The target is a TrkA family protein.

Target sequence: MLATHAPSPSRTDVLICLDNQQIASRISSLLSQQGLTVAAIPTADLQEWFDPTGCHLVVTHTAMIGDVRRRLNLPVVNIETFIFERPDHVTEGAARQFDGNAFVKRIFSVMNGTQRRAAE

Starting minibinder sequence: EEEERIYARRLLNIVEEALKNYEEYARKYGMKPFSEEEIIWDLIEEFSEAYGLPSSYYRRFFNEIRRELRRRR

Backbone model:
Amino acid sequence: MLATHAPSPSRTDVLICLDNQQIASRISSLLSQQGLTVAAIPTADLQEWFDPTGCHLVVTHTAMIGDVRRRLNLPVVNIETFIFERPDHVTEGAARQFDGNAFVKRIFSVMNGTQRRAAE
Amino acid sequence: EEEERIYARRLLNIVEEALKNYEEYARKYGMKPFSEEEIIWDLIEEFSEAYGLPSSYYRRFFNEIRRELRRRR
């Protein structure tokens, strides 16, 4: 008889709570490439029923930080801090870019800080 | 000094965009859990930690951002 634990929800390292699904998908792909288990939920689904067990942090944006902190006791990383415009770009509608390297570095820094506090 | 100015300008742009998005979200959902000042401080701290900037910059960033926001309104 095989044991089974039906496929339970896998442990999630990083939760993504963003309204823009295209951005959420890009962030999810970026973090998954780093070996992290990522789950994305719409802001409307951020209910008290969600179980963040095992989750290290939440990726969101300024508008949702209050709701996230009220409902989840997790560190938050705000994606808006990593958006920048290229220097010397003079055109109207200068291209905004996302500093993915700094973002990933921040994610692991927050995760390491959580582990160190727990490890004593 | 010039590095600080570059970061301050980037941070101002980040703050402006974040406040616009926050206003839209707050209107749509009827929730305003943070004041403008709290949002600015949160962004300064997150930005500075992400880019390794010293906390000695925080007050100057905060003052400069508030001054520029009042000017642009």

All structures here are computer models, and every effect on binding is predicted from them rather than measured.

## Design 1: positions 42 and 50

What happens to affinity when p.Asp42Glu + p.Ala50Gln is introduced into the binder? Predicted affinity falls. In the parent sequence, Asp42 forms a salt bridge with target Arg69, and Ala50 rests against target Phe82 and Arg106. The variant cannot be placed reliably. Glutamine may crowd alanine's niche, though the two effects cannot be separated.

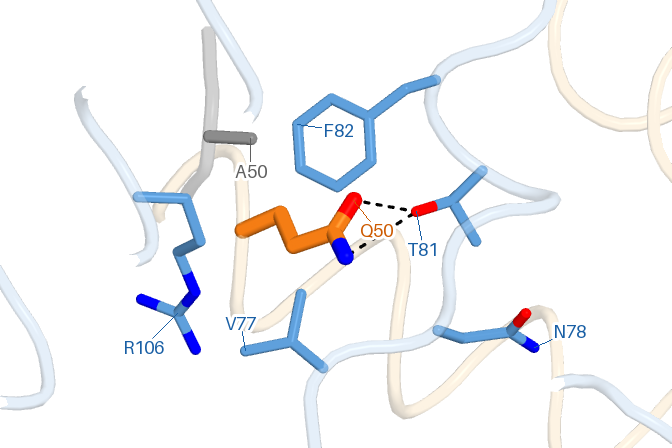
Binder p.Ala50Gln near target Phe82 and Arg106, with the old side chain gray, the new one orange and target residues blue. Here and below, any dashes link polar atoms that lie close in one sampled model; a bond that most other predictions lack is treated as absent in the text.

## Design 2: positions 13 and 39

How would p.Asn13Gln + p.Ile39Glu change engagement with the target? It weakens modelled engagement. Binder Asn13 only grazes target Glu85, while binder Ile39 lies against target Thr62. Putting a charge in that packed spot may be costly, but the new contacts are uncertain.

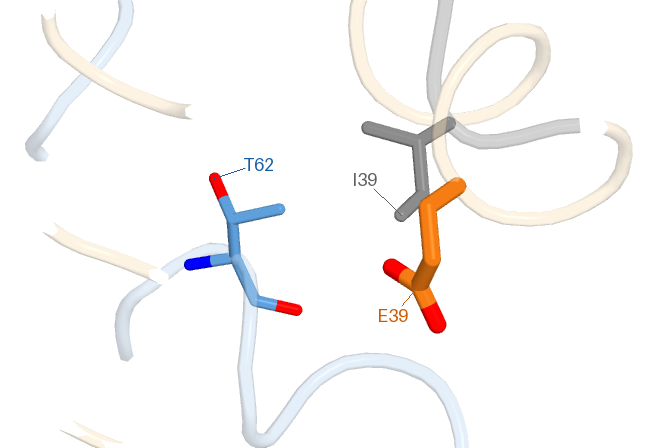
Binder p.Ile39Glu beside target Thr62.

## Design 3: positions 17 and 43

Would p.Glu17Asp + p.Leu43Asp hurt how the binder sticks? Yes, it's predicted to hurt badly. Binder Glu17 pairs with target Arg96, and binder Leu43 brushes target Thr62, Asn78 and Thr81. No dependable arrangement emerges. Aspartate might reach Arg96 less easily from position 17, or bury a charge at 43.

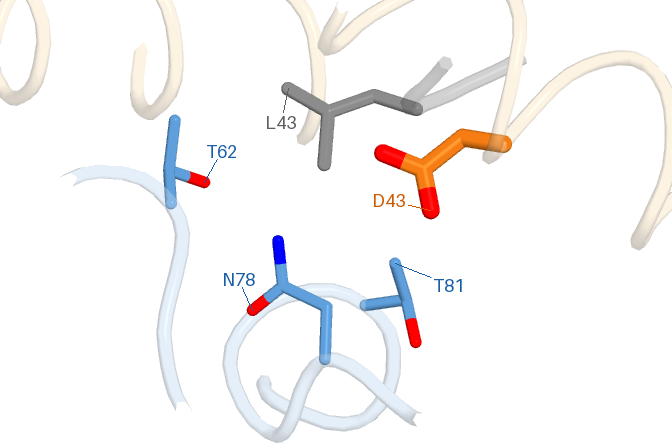
Binder p.Leu43Asp, overlaid on the parent's pose, with target Thr62, Asn78 and Thr81.

## Design 4: position 25

What happens to affinity with p.Tyr25Lys? It is expected to fall. Binder Tyr25 covers target Ala63 and Met64 and hydrogen-bonds to target Asp67. Lysine's placement is unresolved, but its flexible, charged chain probably replaces the ring's broad surface poorly.

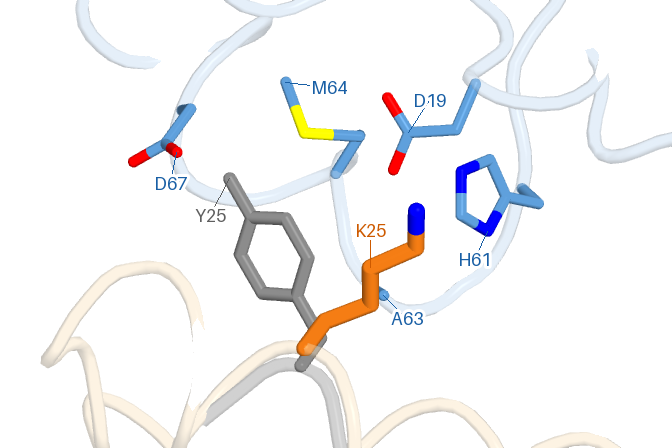
Binder p.Tyr25Lys, overlaid on the parent's pose, with target Ala63, Met64 and Asp67.

## Design 5: position 49

How would p.Glu49Gln change engagement? It leaves predicted engagement about the same, and the substitution is not kept. The salt bridge to target Arg106 becomes a hydrogen bond with packing, while binder Glu17 gains packing against target Arg96. A neutral polar partner appears sufficient for Arg106.

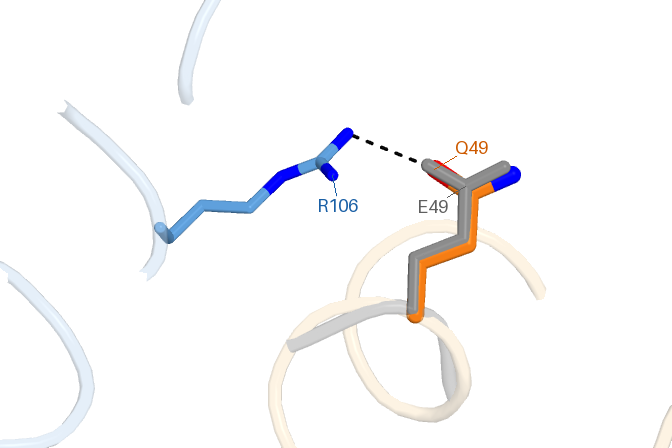
Binder p.Glu49Gln beside target Arg106.

## Design 6: positions 14 and 21

Would p.Ile14Gln + p.Asn21Phe hurt binding? Yes, the predicted loss is large. Binder Ile14 sits against target Thr81, and binder Asn21 hydrogen-bonds to target Glu80. The variant has no trustworthy bound model. Making a hydrophobic contact polar could be responsible, as could facing an acid with a bulky ring.

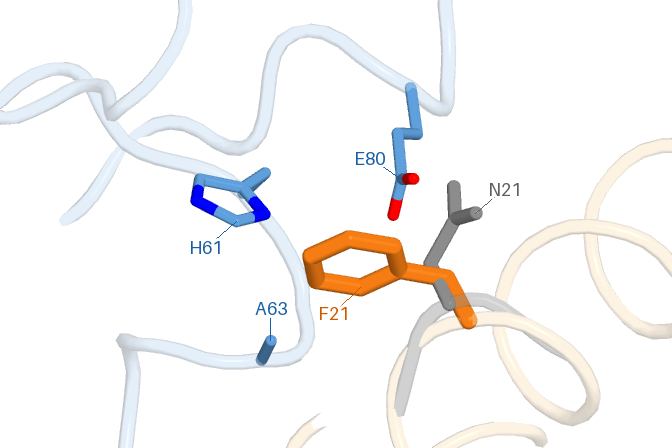
Binder p.Asn21Phe, overlaid on the parent's pose, with target His61, Ala63 and Glu80.

## Design 7: positions 22 and 25

What does p.Tyr22Ser + p.Tyr25Glu do to affinity? Computed affinity falls. Both binder tyrosines lean on target Ala63. Their replacements cannot be located with confidence, but they offer less packing surface, and glutamate may repel target Asp67.

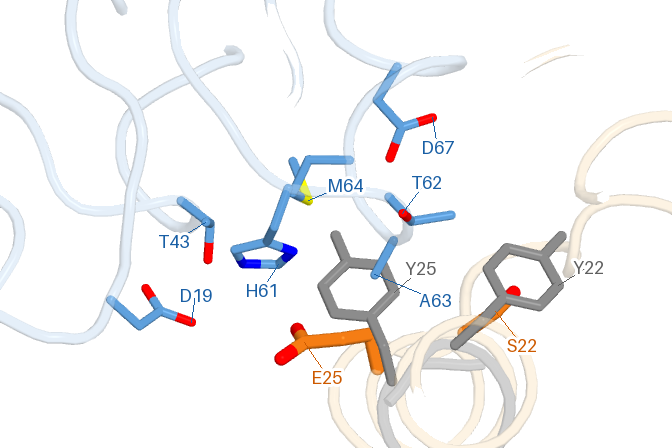
Binder p.Tyr22Ser + p.Tyr25Glu near target Ala63, Met64 and Asp67.

## Design 8: positions 31 and 46

How would p.Met31Gln + p.Glu46Asn change engagement? It weakens engagement in the prediction. Met31, in a binder loop, skims target Asp67, while binder Glu46 hydrogen-bonds to the backbone of target Asn78. Asparagine may be too short to make useful contact, though no reliable structure settles the cause.

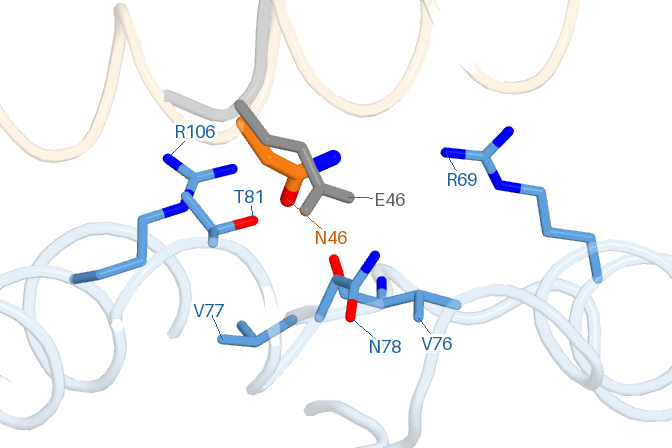
Binder p.Glu46Asn near target Arg69, Asn78 and Thr81.

## Design 9: positions 10 and 51

Would p.Arg10Met + p.Tyr51Lys hurt how the binder sticks? Yes, it's expected to hurt greatly. Binder Arg10 lies against target Phe84, and binder Tyr51 against target Phe82 and Ala102. They also hold target Asp99, by a salt bridge and a hydrogen bond respectively. The new geometry is uncertain, but losing both arginine and ring plausibly disrupts this cluster.

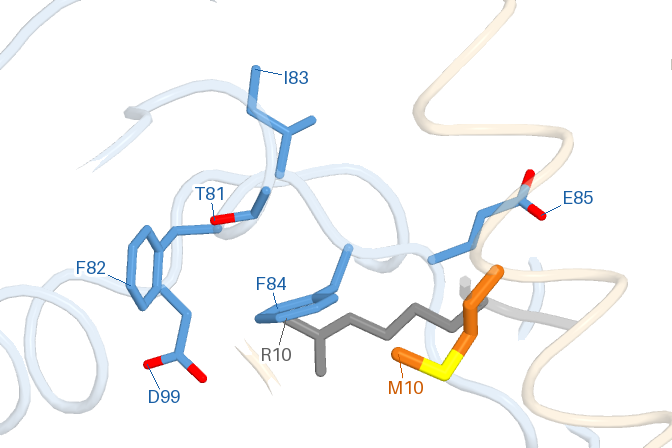
Binder p.Arg10Met near target Phe84 and Asp99.

## Design 10: position 13

What happens to affinity when p.Asn13Ser is introduced? Predicted affinity rises sharply, and this design replaces the starting one as the parent sequence. Where asparagine hardly meets target Glu85, serine hydrogen-bonds to its backbone and to target Arg96. Its small side chain may let the helix settle more snugly. Binder Ile14, Glu17 and Glu46 gain packing against target Phe84, Arg96 and Thr81 respectively, while binder Ala18 loses its contact with target Thr62.

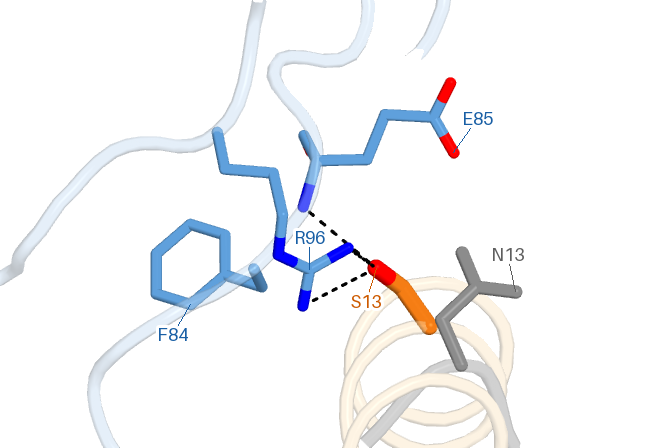
Binder p.Asn13Ser with target Phe84, Glu85 and Arg96.

## Design 11: position 44

How would p.Ile44Val change engagement? Modelled engagement is essentially unchanged, and the parent sequence keeps Ile44. Neither residue touches the target consistently, which likely explains why trimming one carbon matters little.

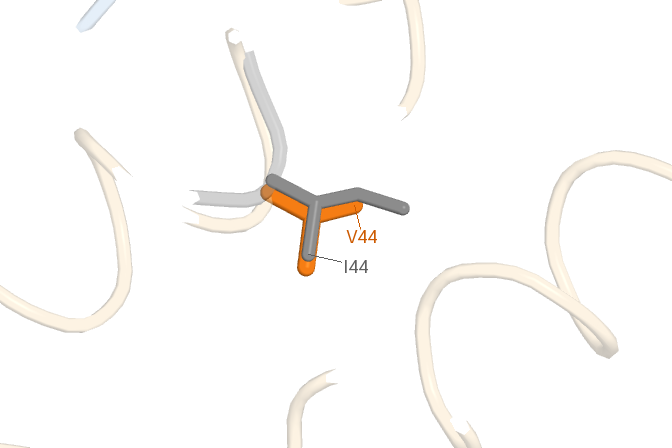
Binder p.Ile44Val, with no target residue close enough to draw.

## Design 12: position 51

Would p.Tyr51Asn hurt binding? Yes, it's predicted to hurt severely. Binder Tyr51 nestles against target Phe82 and Ala102 and hydrogen-bonds to target Asp99, whereas the variant finds no convincing fit. This lone substitution suggests that the ring's bulk and reach matter, consistent with the earlier lysine variant.

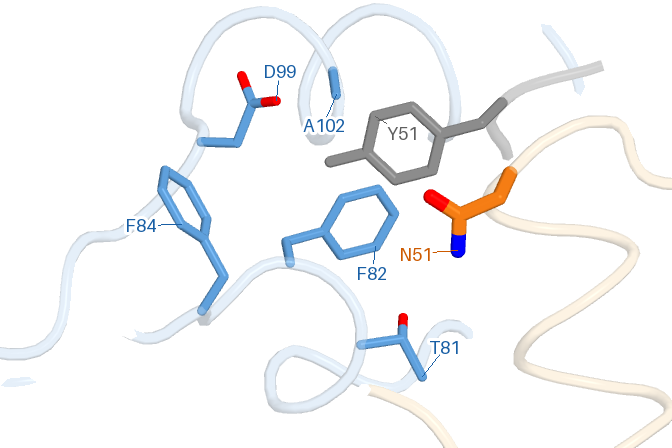
Binder p.Tyr51Asn near target Phe82, Asp99 and Ala102.

## Design 13: positions 46 and 49

What does p.Glu46His + p.Glu49Gln do to affinity? Computed affinity falls steeply. Binder Glu46 contacts target Val77, Asn78 and Thr81, and binder Glu49 pairs with target Arg106; the new contacts are unresolved. Since p.Glu49Gln alone is tolerated in the starting sequence, suspicion falls on histidine's fit or on removing both acids together.

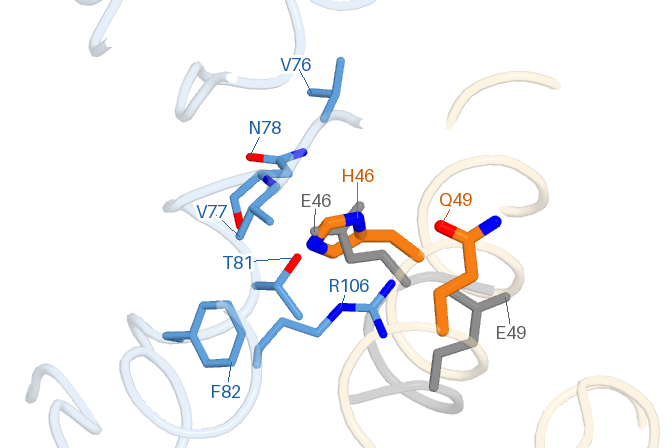
Binder p.Glu46His + p.Glu49Gln, overlaid on the parent's pose, with target Asn78, Thr81 and Arg106.

## Design 14: position 22

How would p.Tyr22Trp change engagement? It greatly weakens predicted engagement. Tryptophan still meets target Ala63, as tyrosine does, but binder Asp42 loses its salt bridge to target Arg69. The larger ring may shift the binder, although the local contacts do not explain so large a drop.

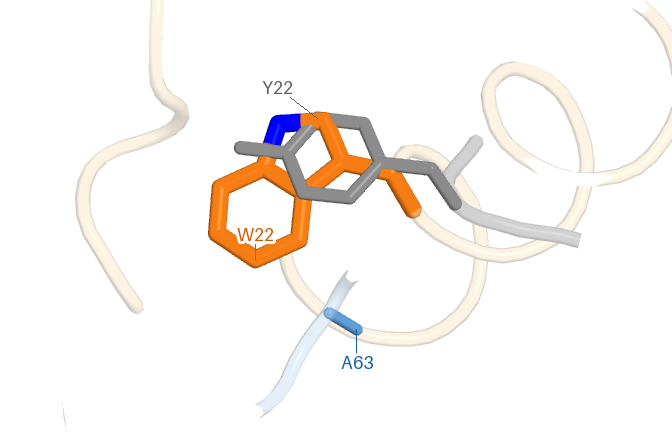
Binder p.Tyr22Trp beside target Ala63.

## Design 15: positions 17 and 42

Would p.Glu17Phe + p.Asp42Glu hurt how the binder sticks? No, it's actually predicted to help, and both substitutions enter the parent sequence. Binder Phe17 keeps the packing against target Arg96 and adds target Ile83, while either acid at binder position 42 pairs with target Arg69. The added hydrophobic contact is a plausible reason, but neither substitution is tested alone.

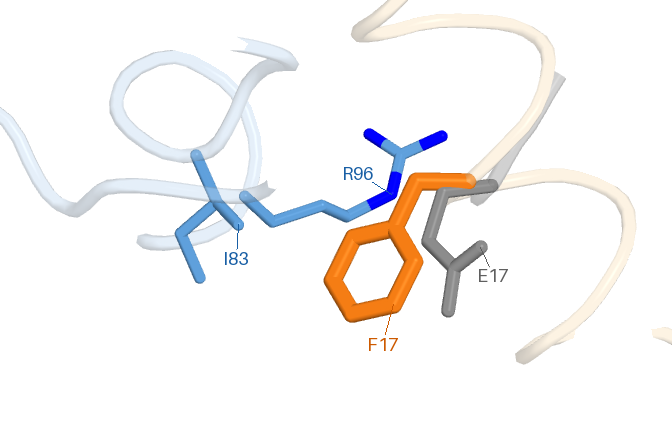
Binder p.Glu17Phe with target Ile83 and Arg96.

## Design 16: positions 42 and 46

What happens to affinity with p.Glu42Asp + p.Glu46Leu? Modelled affinity rises, and both substitutions are carried forward. The restored binder Asp42 keeps the bridge to target Arg69. Binder Glu46, which in the parent also bridges Arg69 and touches target Thr81, gives way to leucine resting on target Asn78. One acid may be enough for Arg69, freeing position 46 for nonpolar packing, though the gain belongs to the pair.

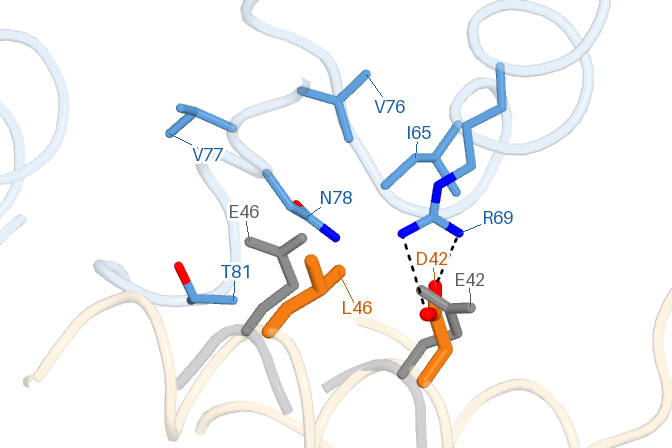
Binder p.Glu42Asp + p.Glu46Leu near target Arg69, Asn78 and Thr81.

## Design 17: positions 49 and 50

How would p.Glu49Arg + p.Ala50Leu change engagement? It is expected to weaken engagement greatly, so the parent sequence stands. Binder Glu49 holds target Arg106 through a salt bridge and a backbone hydrogen bond, and binder Ala50 abuts target Phe82. Without a dependable structure, repulsion between arginines and crowding by leucine both remain possible causes.

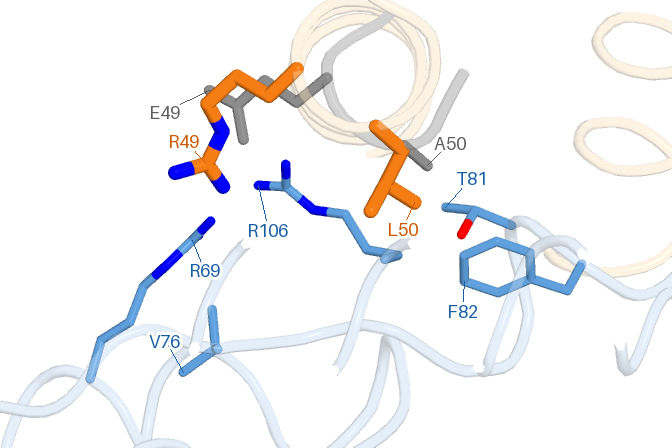
Binder p.Glu49Arg + p.Ala50Leu, overlaid on the parent's pose, with target Phe82 and Arg106.

## What the target asks of a binder

Design 16 is the best overall. It carries p.Asn13Ser + p.Glu17Phe + p.Glu46Leu, has a confidently modelled interface, and is predicted to bind far better than the start.

Its sequence: EEEERIYARRLLSIVEFALKNYEEYARKYGMKPFSEEEIIWDLIELFSEAYGLPSSYYRRFFNEIRRELRRRR

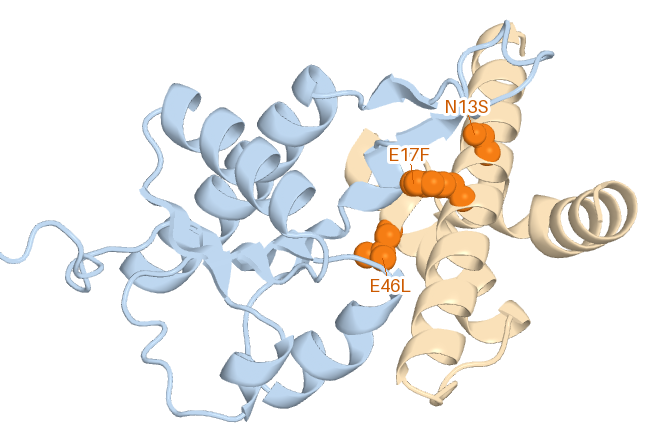
The final complex, with the target pale blue, the binder pale orange and side chains that differ from the start as orange spheres.

On the binder's first helix, the predictions most clearly favor a small hydrogen-bonding serine at 13, facing the backbone of target Glu85, and tyrosines at 22 and 25 over target Ala63. Paired substitutions give more tentative support to hydrophobic Ile14 against target Thr81 and Phe84, aromatic Phe17 against target Ile83 and Arg96, and polar Asn21 beside target Glu80.

On the second helix, they most clearly favor Tyr51 against target Phe82. Less directly, they support hydrophobic Ile39 and Leu43, an acid at 42 for target Arg69, leucine at 46 against target Asn78, and a small residue at 50. Glutamate at 49 suits target Arg106, with glutamine tolerated in the starting sequence.

The predictions argue against replacing the binder's rings at 25 or 51 with charged or small polar side chains, and against enlarging 22 to tryptophan. With less certainty, they also discourage acids at 39 or 43, a positive charge at 49 and extra bulk at 50.